Side-chain changes in a nanobody modelled against ribosomal protein uS10

A valine on a strand of the target, small ribosomal subunit protein uS10 from Synechocystis sp., lies at the heart of the site considered here, flanked by an acidic helix and by strands bearing arginines. All structures and binding outcomes below come from prediction, and none has been measured.

Target sequence: MATLQQQKIRIRLKAFDRRLLDTSCDKIVDTANRTNAAAVGPIPLPTKRKIYCVLRSPHVDKDSREHFETRTHRRIIDIYQPSSKTIDALMKLDLPAGVDIEVKL

Starting nanobody sequence: EVQLLESGGGEVQPGGSLRLSCAASGFTVDDYAMSWYRQAPGKQREWVSHIHYDGKIYYAESVKGRFTISRDNAKNTLYLQMSSLRAEDTAVYYCARHYAEDEEIKTVWGQGTLVTVKP

Modelled complex:
């Protein structure tokens, strides 16, 4: 059951590096806990895959082409009953390069 | 069909211990994020503990050091070991499974099990 008094922040994270993503999720959950907000997650979202076809060399033959696969790992976290302290702490959180965060109120 | 069935609640004296169980069916407990929540009479439902699909564990500050969440994949069961119980721990305890659908977090709840800590 959802309560009508609860307001939540939805945080989506994505990164190519799973370890950086998981570390960042831990920091967010820890921040929520320290500011007396309840965190649900991190919950995995479907991984986005992109396949790129690039030439390895300017002297192309048909066998020199490579296919590169990138995977964007994704997580979602809902934070319930965030205070102004919670929001301020999240905005100041120092996350590594390569982790992209989308916040929706 | 996904179902969560809590058990193990009861009456206990302050300082006592209980182990709550949440038997799961329709899914494997270590594939999903799972939580314990509680709701005392007249209060909002409060998060207690969370176990992530990769095994990372989180606790509410009010229960750290006293409660332990765990899971048993062979029995497909989530547990909450409660110790050093206090009167403020009296509540209906709910097991929850969390999953993502349509870019949102969805939650399946159990029916709850009552824990009463009597003075």
């Amino acid at each position: 059951m959802a309560t009508l008094q609860q307001q939540k922040i939805r945080i989506r994270l994505k990164a190519f590096d799973r370890r950086l993503l998981d570390t960042s999720c831990d920091k967010i959950v820890d921040t929520a806990n320290r500011t007396n907000a309840a965190a649900v997650g991190p919950i995995p979202l479907p991984t986005k895959r992109k396949i790129y076809c690039v030439l390895r060399s300017p002297h192309v033959d048909k066998d020199s082409r490579e296919h590169f696969e990138t995977r964007t790992h994704r997580r979602i976290i809902d934070i319930y009953q965030p205070s102004s302290k919670t929001i301020d702490a999240l905005m100041k959180l120092d996350l590594p390069a390569g982790v992209d965060i989308e916040v929706k109120l | 069909e996904v179902q969560l069935l809590e058990s193990g609640g009861g009456e206990v004296q302050p300082g006592g211990s209980l182990r709550l169980s949440c038997a799961a069916s329709g899914f494997t407990v270590d594939d999903y994020a799972m939580s314990w929540y509680r709701q005392a009479p007249g209060k909002q439902r409060e998060w207690v503990s969370h176990i992530h699909y990769d095994g990372k564990i989180y606790y509410a500050e009010s229960v750290k050091g006293r409660f332990t969440i765990s899971r048993d994949n062979a029995k497909n069961t989530l547990y909450l070991q409660m110790s050093s119980l206090r009167a403020e721990d009296t509540a209906v305890y709910y097991c929850a499974r969390h999953y993502a659908e349509d870019e949102e977090i969805k939650t399946v709840w159990g029916q709850g099990t009552l824990v009463t800590v009597k003075p």

In the starting model, binder H98 and I105 of CDR3 rest against this valine, target V40, while binder E103 pairs with target R74. CDR2 faces the target helix around D26 and the loop from G41 to P44. Each design is made from the best so far, the incumbent, and compared with it.

Design 1, D54->R + Y58->R, is predicted to bind better than the start and becomes the incumbent. Both positions are in CDR2. Binder D54 has no stable partner, whereas R54 lies against target D22 and forms a salt bridge with D26. Binder R58 keeps the tyrosine's contact with target V29 and trades a hydrogen bond to D26 for a salt bridge with D30. Positive charge plausibly suits this acidic helix, although the gain cannot be divided between the changes.

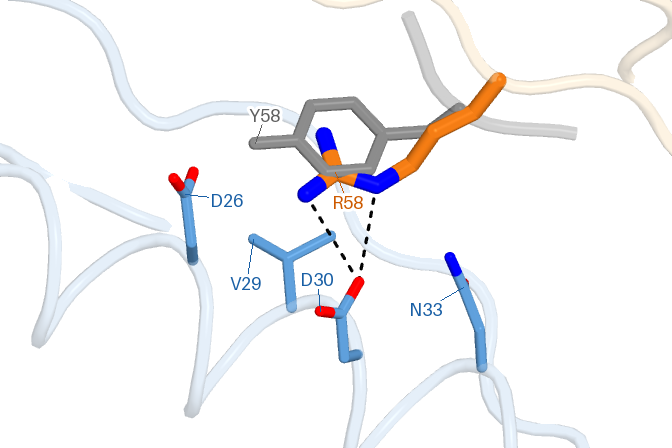
Binder Y58->R beside target D26, V29, D30 and N33, with the old side chain gray, the new one orange and target residues blue. Here and below, any dashes link polar atoms that lie close in one sampled model; only those that persist from model to model count as bonds in the text.

With R58->K, design 2 is predicted to bind worse. The lysine still pairs with target D30 but no longer rests on V29, and new contacts from binder framework Q44 do not compensate. Charge alone therefore seems insufficient at position 58.

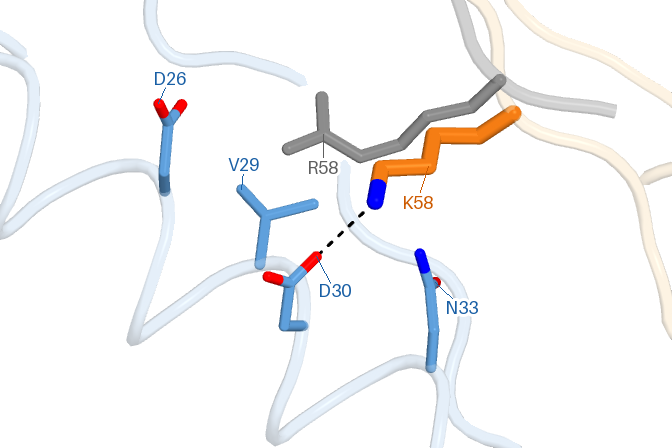
Binder R58->K with target D26, V29, D30 and N33.

Design 3 carries R54->G and is also predicted to bind worse. Glycine has no side chain with which to reach target D22 or pair with D26. Because the change is made alone, it suggests that the arginine contributes in its own right.

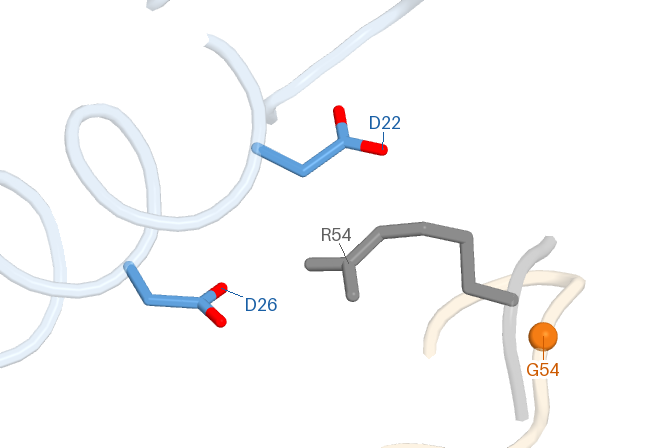
Binder R54->G with target D22 and D26.

In design 4, the CDR3 change E103->W worsens predicted binding. The backbone hydrogen bond to target R12 survives, and the tryptophan spreads over target R12, K14, L45 and R74, but the salt bridges with R12 and R74 disappear. Binder R58 also loses its pairing with target D30. In this basic patch, a large ring appears to be a poor substitute for negative charge.

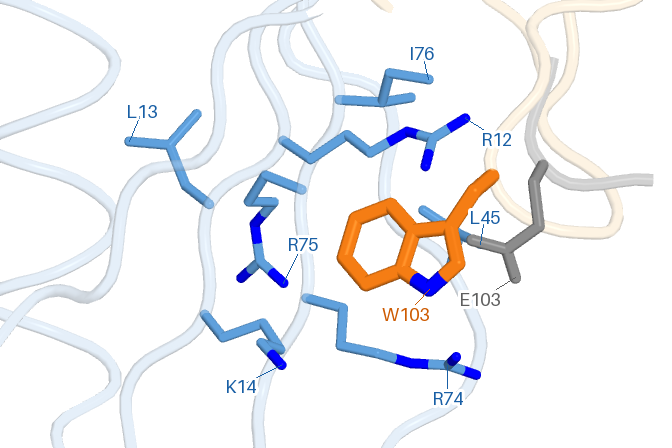
Binder E103->W among target residues including R12, K14, L45 and R74.

Design 5 combines H52->W + E104->V and is predicted to bind worse than the incumbent. In CDR2, W52 retains the histidine's contacts with target P42 and extends to D22. In CDR3, V104 settles against target R10, which the glutamate only grazes. However, binder R54 and R58 lose their salt bridges with target D26 and D30, which may outweigh the added packing.

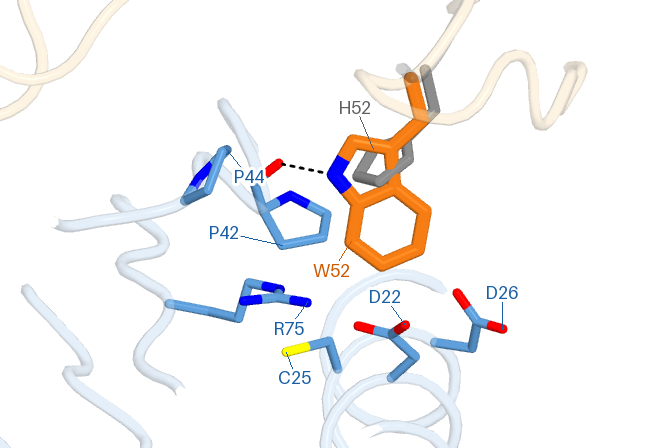
Binder H52->W near target D22, C25, D26, P42, P44 and R75.

Predicted binding is far worse for design 6, H98->M. The CDR3 histidine sits against target V40, and with methionine the nanobody cannot be placed reliably on the target. There are thus no new contacts to interpret, but a flexible chain may lack the shape or polarity that the ring supplies.

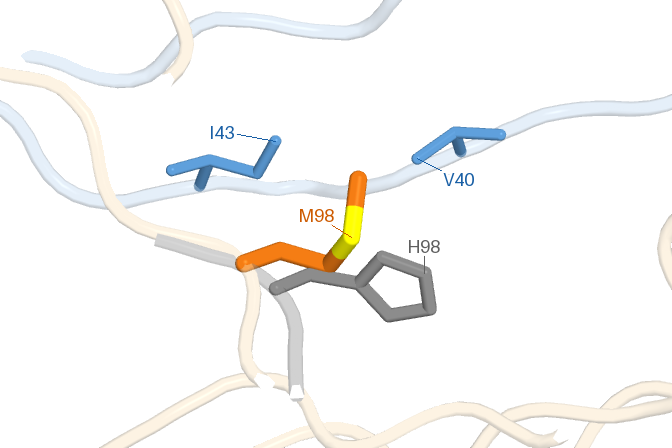
Binder H98->M with target V40 and I43.

Design 7, R54->E + Y99->I, is likewise predicted to bind far worse. The nanobody shifts, and position 54 leaves target D22 and D26 to pair with target R18. Binder H52 comes away from target P42, and binder H98 from target V40. CDR3 position 99 only brushes target I43 before and after. Repulsion between the glutamate and the acidic helix is a reasonable explanation, though an effect of the isoleucine cannot be excluded.

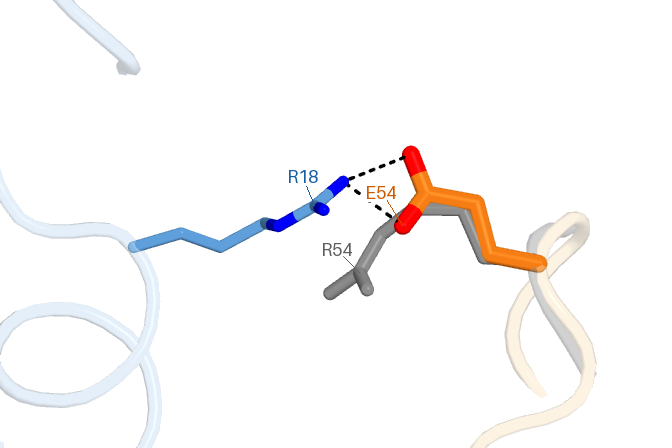
Binder R54->E near target R18, with the old binder superimposed on the new pose.

Design 8 makes the change I57->T and is predicted to bind far better. Neither side chain at this CDR2 position has a lasting contact with the target, so direct contacts do not explain the gain. Nearby, binder H50 now meets target V40, and binder R58 hydrogen bonds to the backbone of target A39 and G41, while the salt bridges from binder R54 to target D26 and binder R58 to target D30 lapse. Threonine may alter how CDR2 is seated. The new incumbent carries R54, T57 and R58.

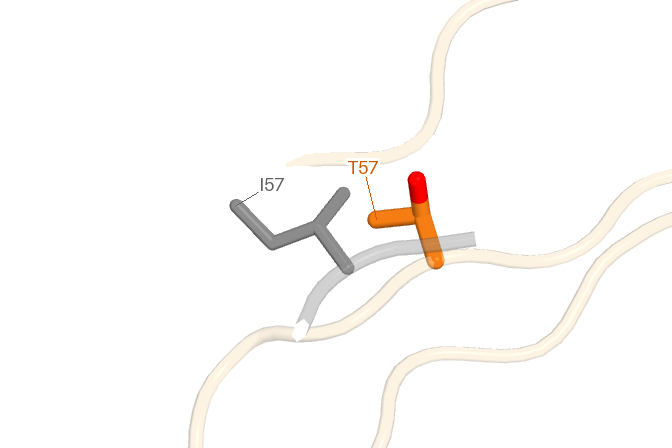
Binder I57->T, with no target residue near enough to draw.

The CDR2 pair H50->Q + K56->N leaves design 9 predicted to bind worse. Binder H50 lies on target V40 and hydrogen bonds to the G41 backbone, whereas glutamine only skims that stretch. Binder K56 forms a salt bridge with target D30, whereas the shorter, neutral asparagine scarcely reaches target D26. Either loss could account for the result.

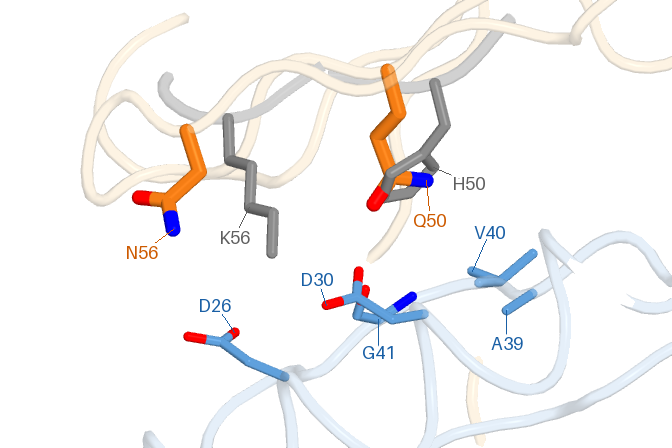
Binder H50->Q + K56->N with target D26, D30, A39, V40 and G41.

Design 10, H52->W + R58->H, is predicted to bind far worse. The tryptophan covers target C25, D26, G41 and P42 but lacks the histidine's hydrogen bond to the P42 backbone. Binder H58 stays against target V29 and N33, exchanging bonds to the A39 and G41 backbone for a hydrogen bond to D30. Binder W47 and H50 lift off target A38 and V40. Both designs containing W52 fall behind, which suggests that it is too bulky, although neither tests it alone.

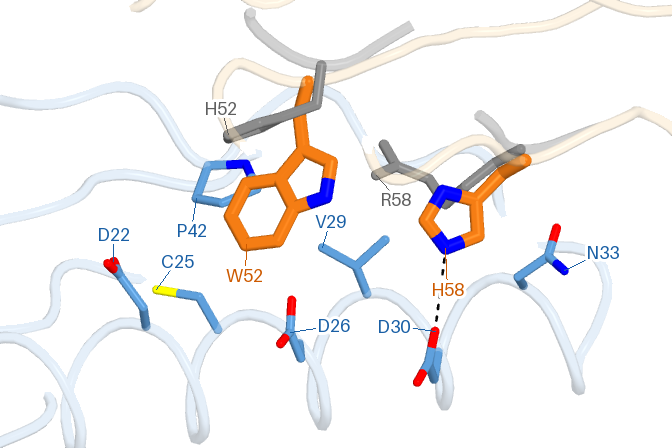
Binder H52->W + R58->H with target D22, C25, D26, V29, D30, N33 and P42.

With E103->D, design 11 is predicted to bind about as well as the incumbent, which keeps its place. Aspartate preserves both the backbone hydrogen bond to target R12 and the salt bridge with R74. Taken with the tryptophan variant, this implies that charge matters more here than exact length.

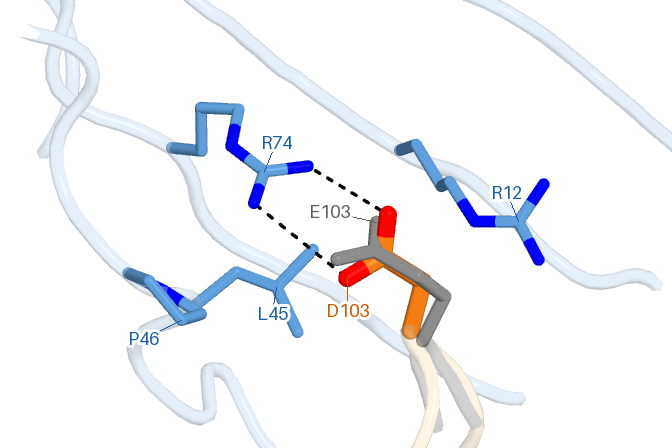
Binder E103->D with target R12, L45, P46 and R74.

Design 12 repeats R54->G, now alongside T57, and is predicted to bind far worse. The arginine's salt bridge, here with target D22, is removed. Binder W47 and H50 also lose their hold on target A38 and V40, and binder H52 its bond to the target P42 backbone. The arginine may therefore help position the whole CDR2 face.

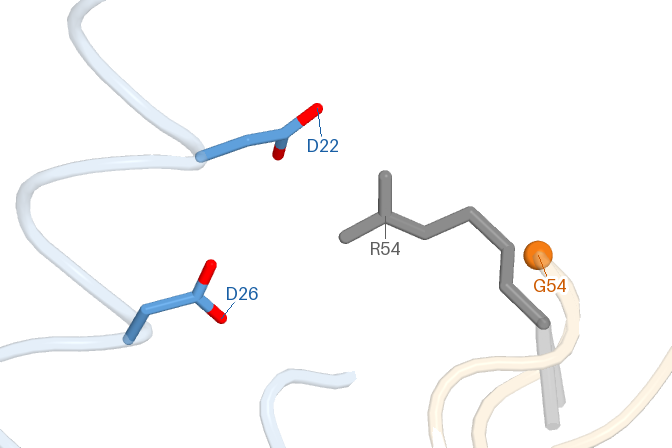
Binder R54->G beside target D22 and D26.

Worse binding is predicted for design 13, R54->S + A100->L. In CDR3, leucine makes firm contact with target L45, which alanine hardly reaches. Serine, however, finds no regular partner in place of target D22, and binder K56 loses its salt bridge with target D30. This fits the other replacements of R54, leaving the leucine's own effect unresolved.

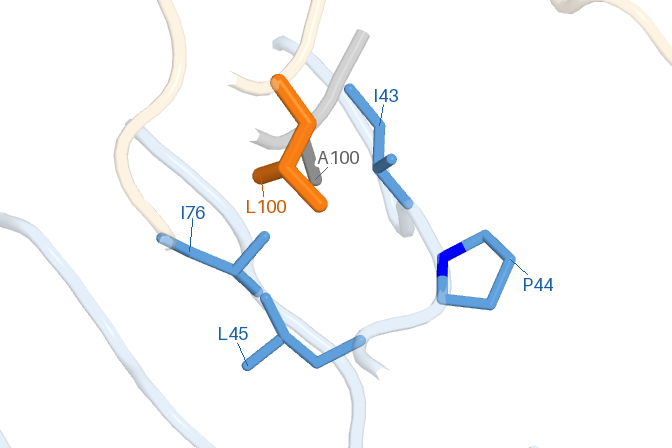
Binder A100->L with target I43, P44, L45 and I76.

Design 14, R58->Y, is predicted to bind better and becomes the incumbent. The restored tyrosine gives up the arginine's bonds to the target A39 and G41 backbone, lies along target V29, D30 and N33, and hydrogen bonds to D30. Binder H52 switches its hydrogen bond from target P42 to D26, and binder Y53 gains one to target D22. With binder R54 and K56 already supplying charge, a ring bearing a hydroxyl may fit the helix better than another arginine.

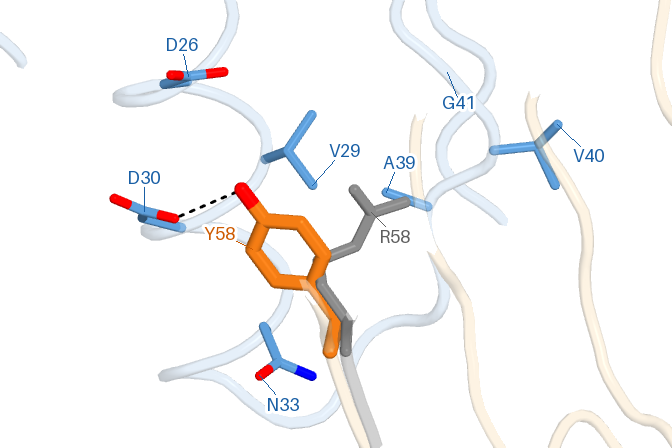
Binder R58->Y with target D26, V29, D30, N33, A39, V40 and G41.

Design 14 is the best overall. It differs from the start only by D54->R + I57->T, is predicted to bind far better, and has a confidently modelled interface.

Final nanobody sequence: EVQLLESGGGEVQPGGSLRLSCAASGFTVDDYAMSWYRQAPGKQREWVSHIHYRGKTYYAESVKGRFTISRDNAKNTLYLQMSSLRAEDTAVYYCARHYAEDEEIKTVWGQGTLVTVKP

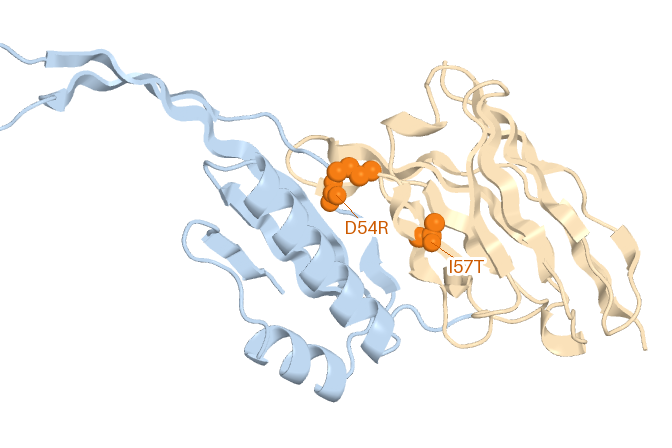
The final complex, with the target pale blue, the binder pale orange and side chains that differ from the start as orange spheres.

The predictions favor a binder that matches each region of the site. Against the acidic helix, they favor arginine at binder position 54 for target D22 and D26, with binder K56 pairing with target D30, binder H52 and Y53 adding hydrogen bonds, and binder Y58 covering target V29 and N33. Threonine is preferred to isoleucine at binder position 57, apparently for an indirect reason. At the centre, binder H50, H98 and I105 gather around target V40, with framework W47 on target A38. Opposite target R12 and R74, either acidic side chain serves at binder position 103.

The predictions disfavor glycine at binder position 54, lysine at 58, methionine at 98 and tryptophan at 103. Serine or glutamate at 54, tryptophan at 52, and glutamine at 50 with asparagine at 56 also look unfavorable, although that evidence comes only from paired changes.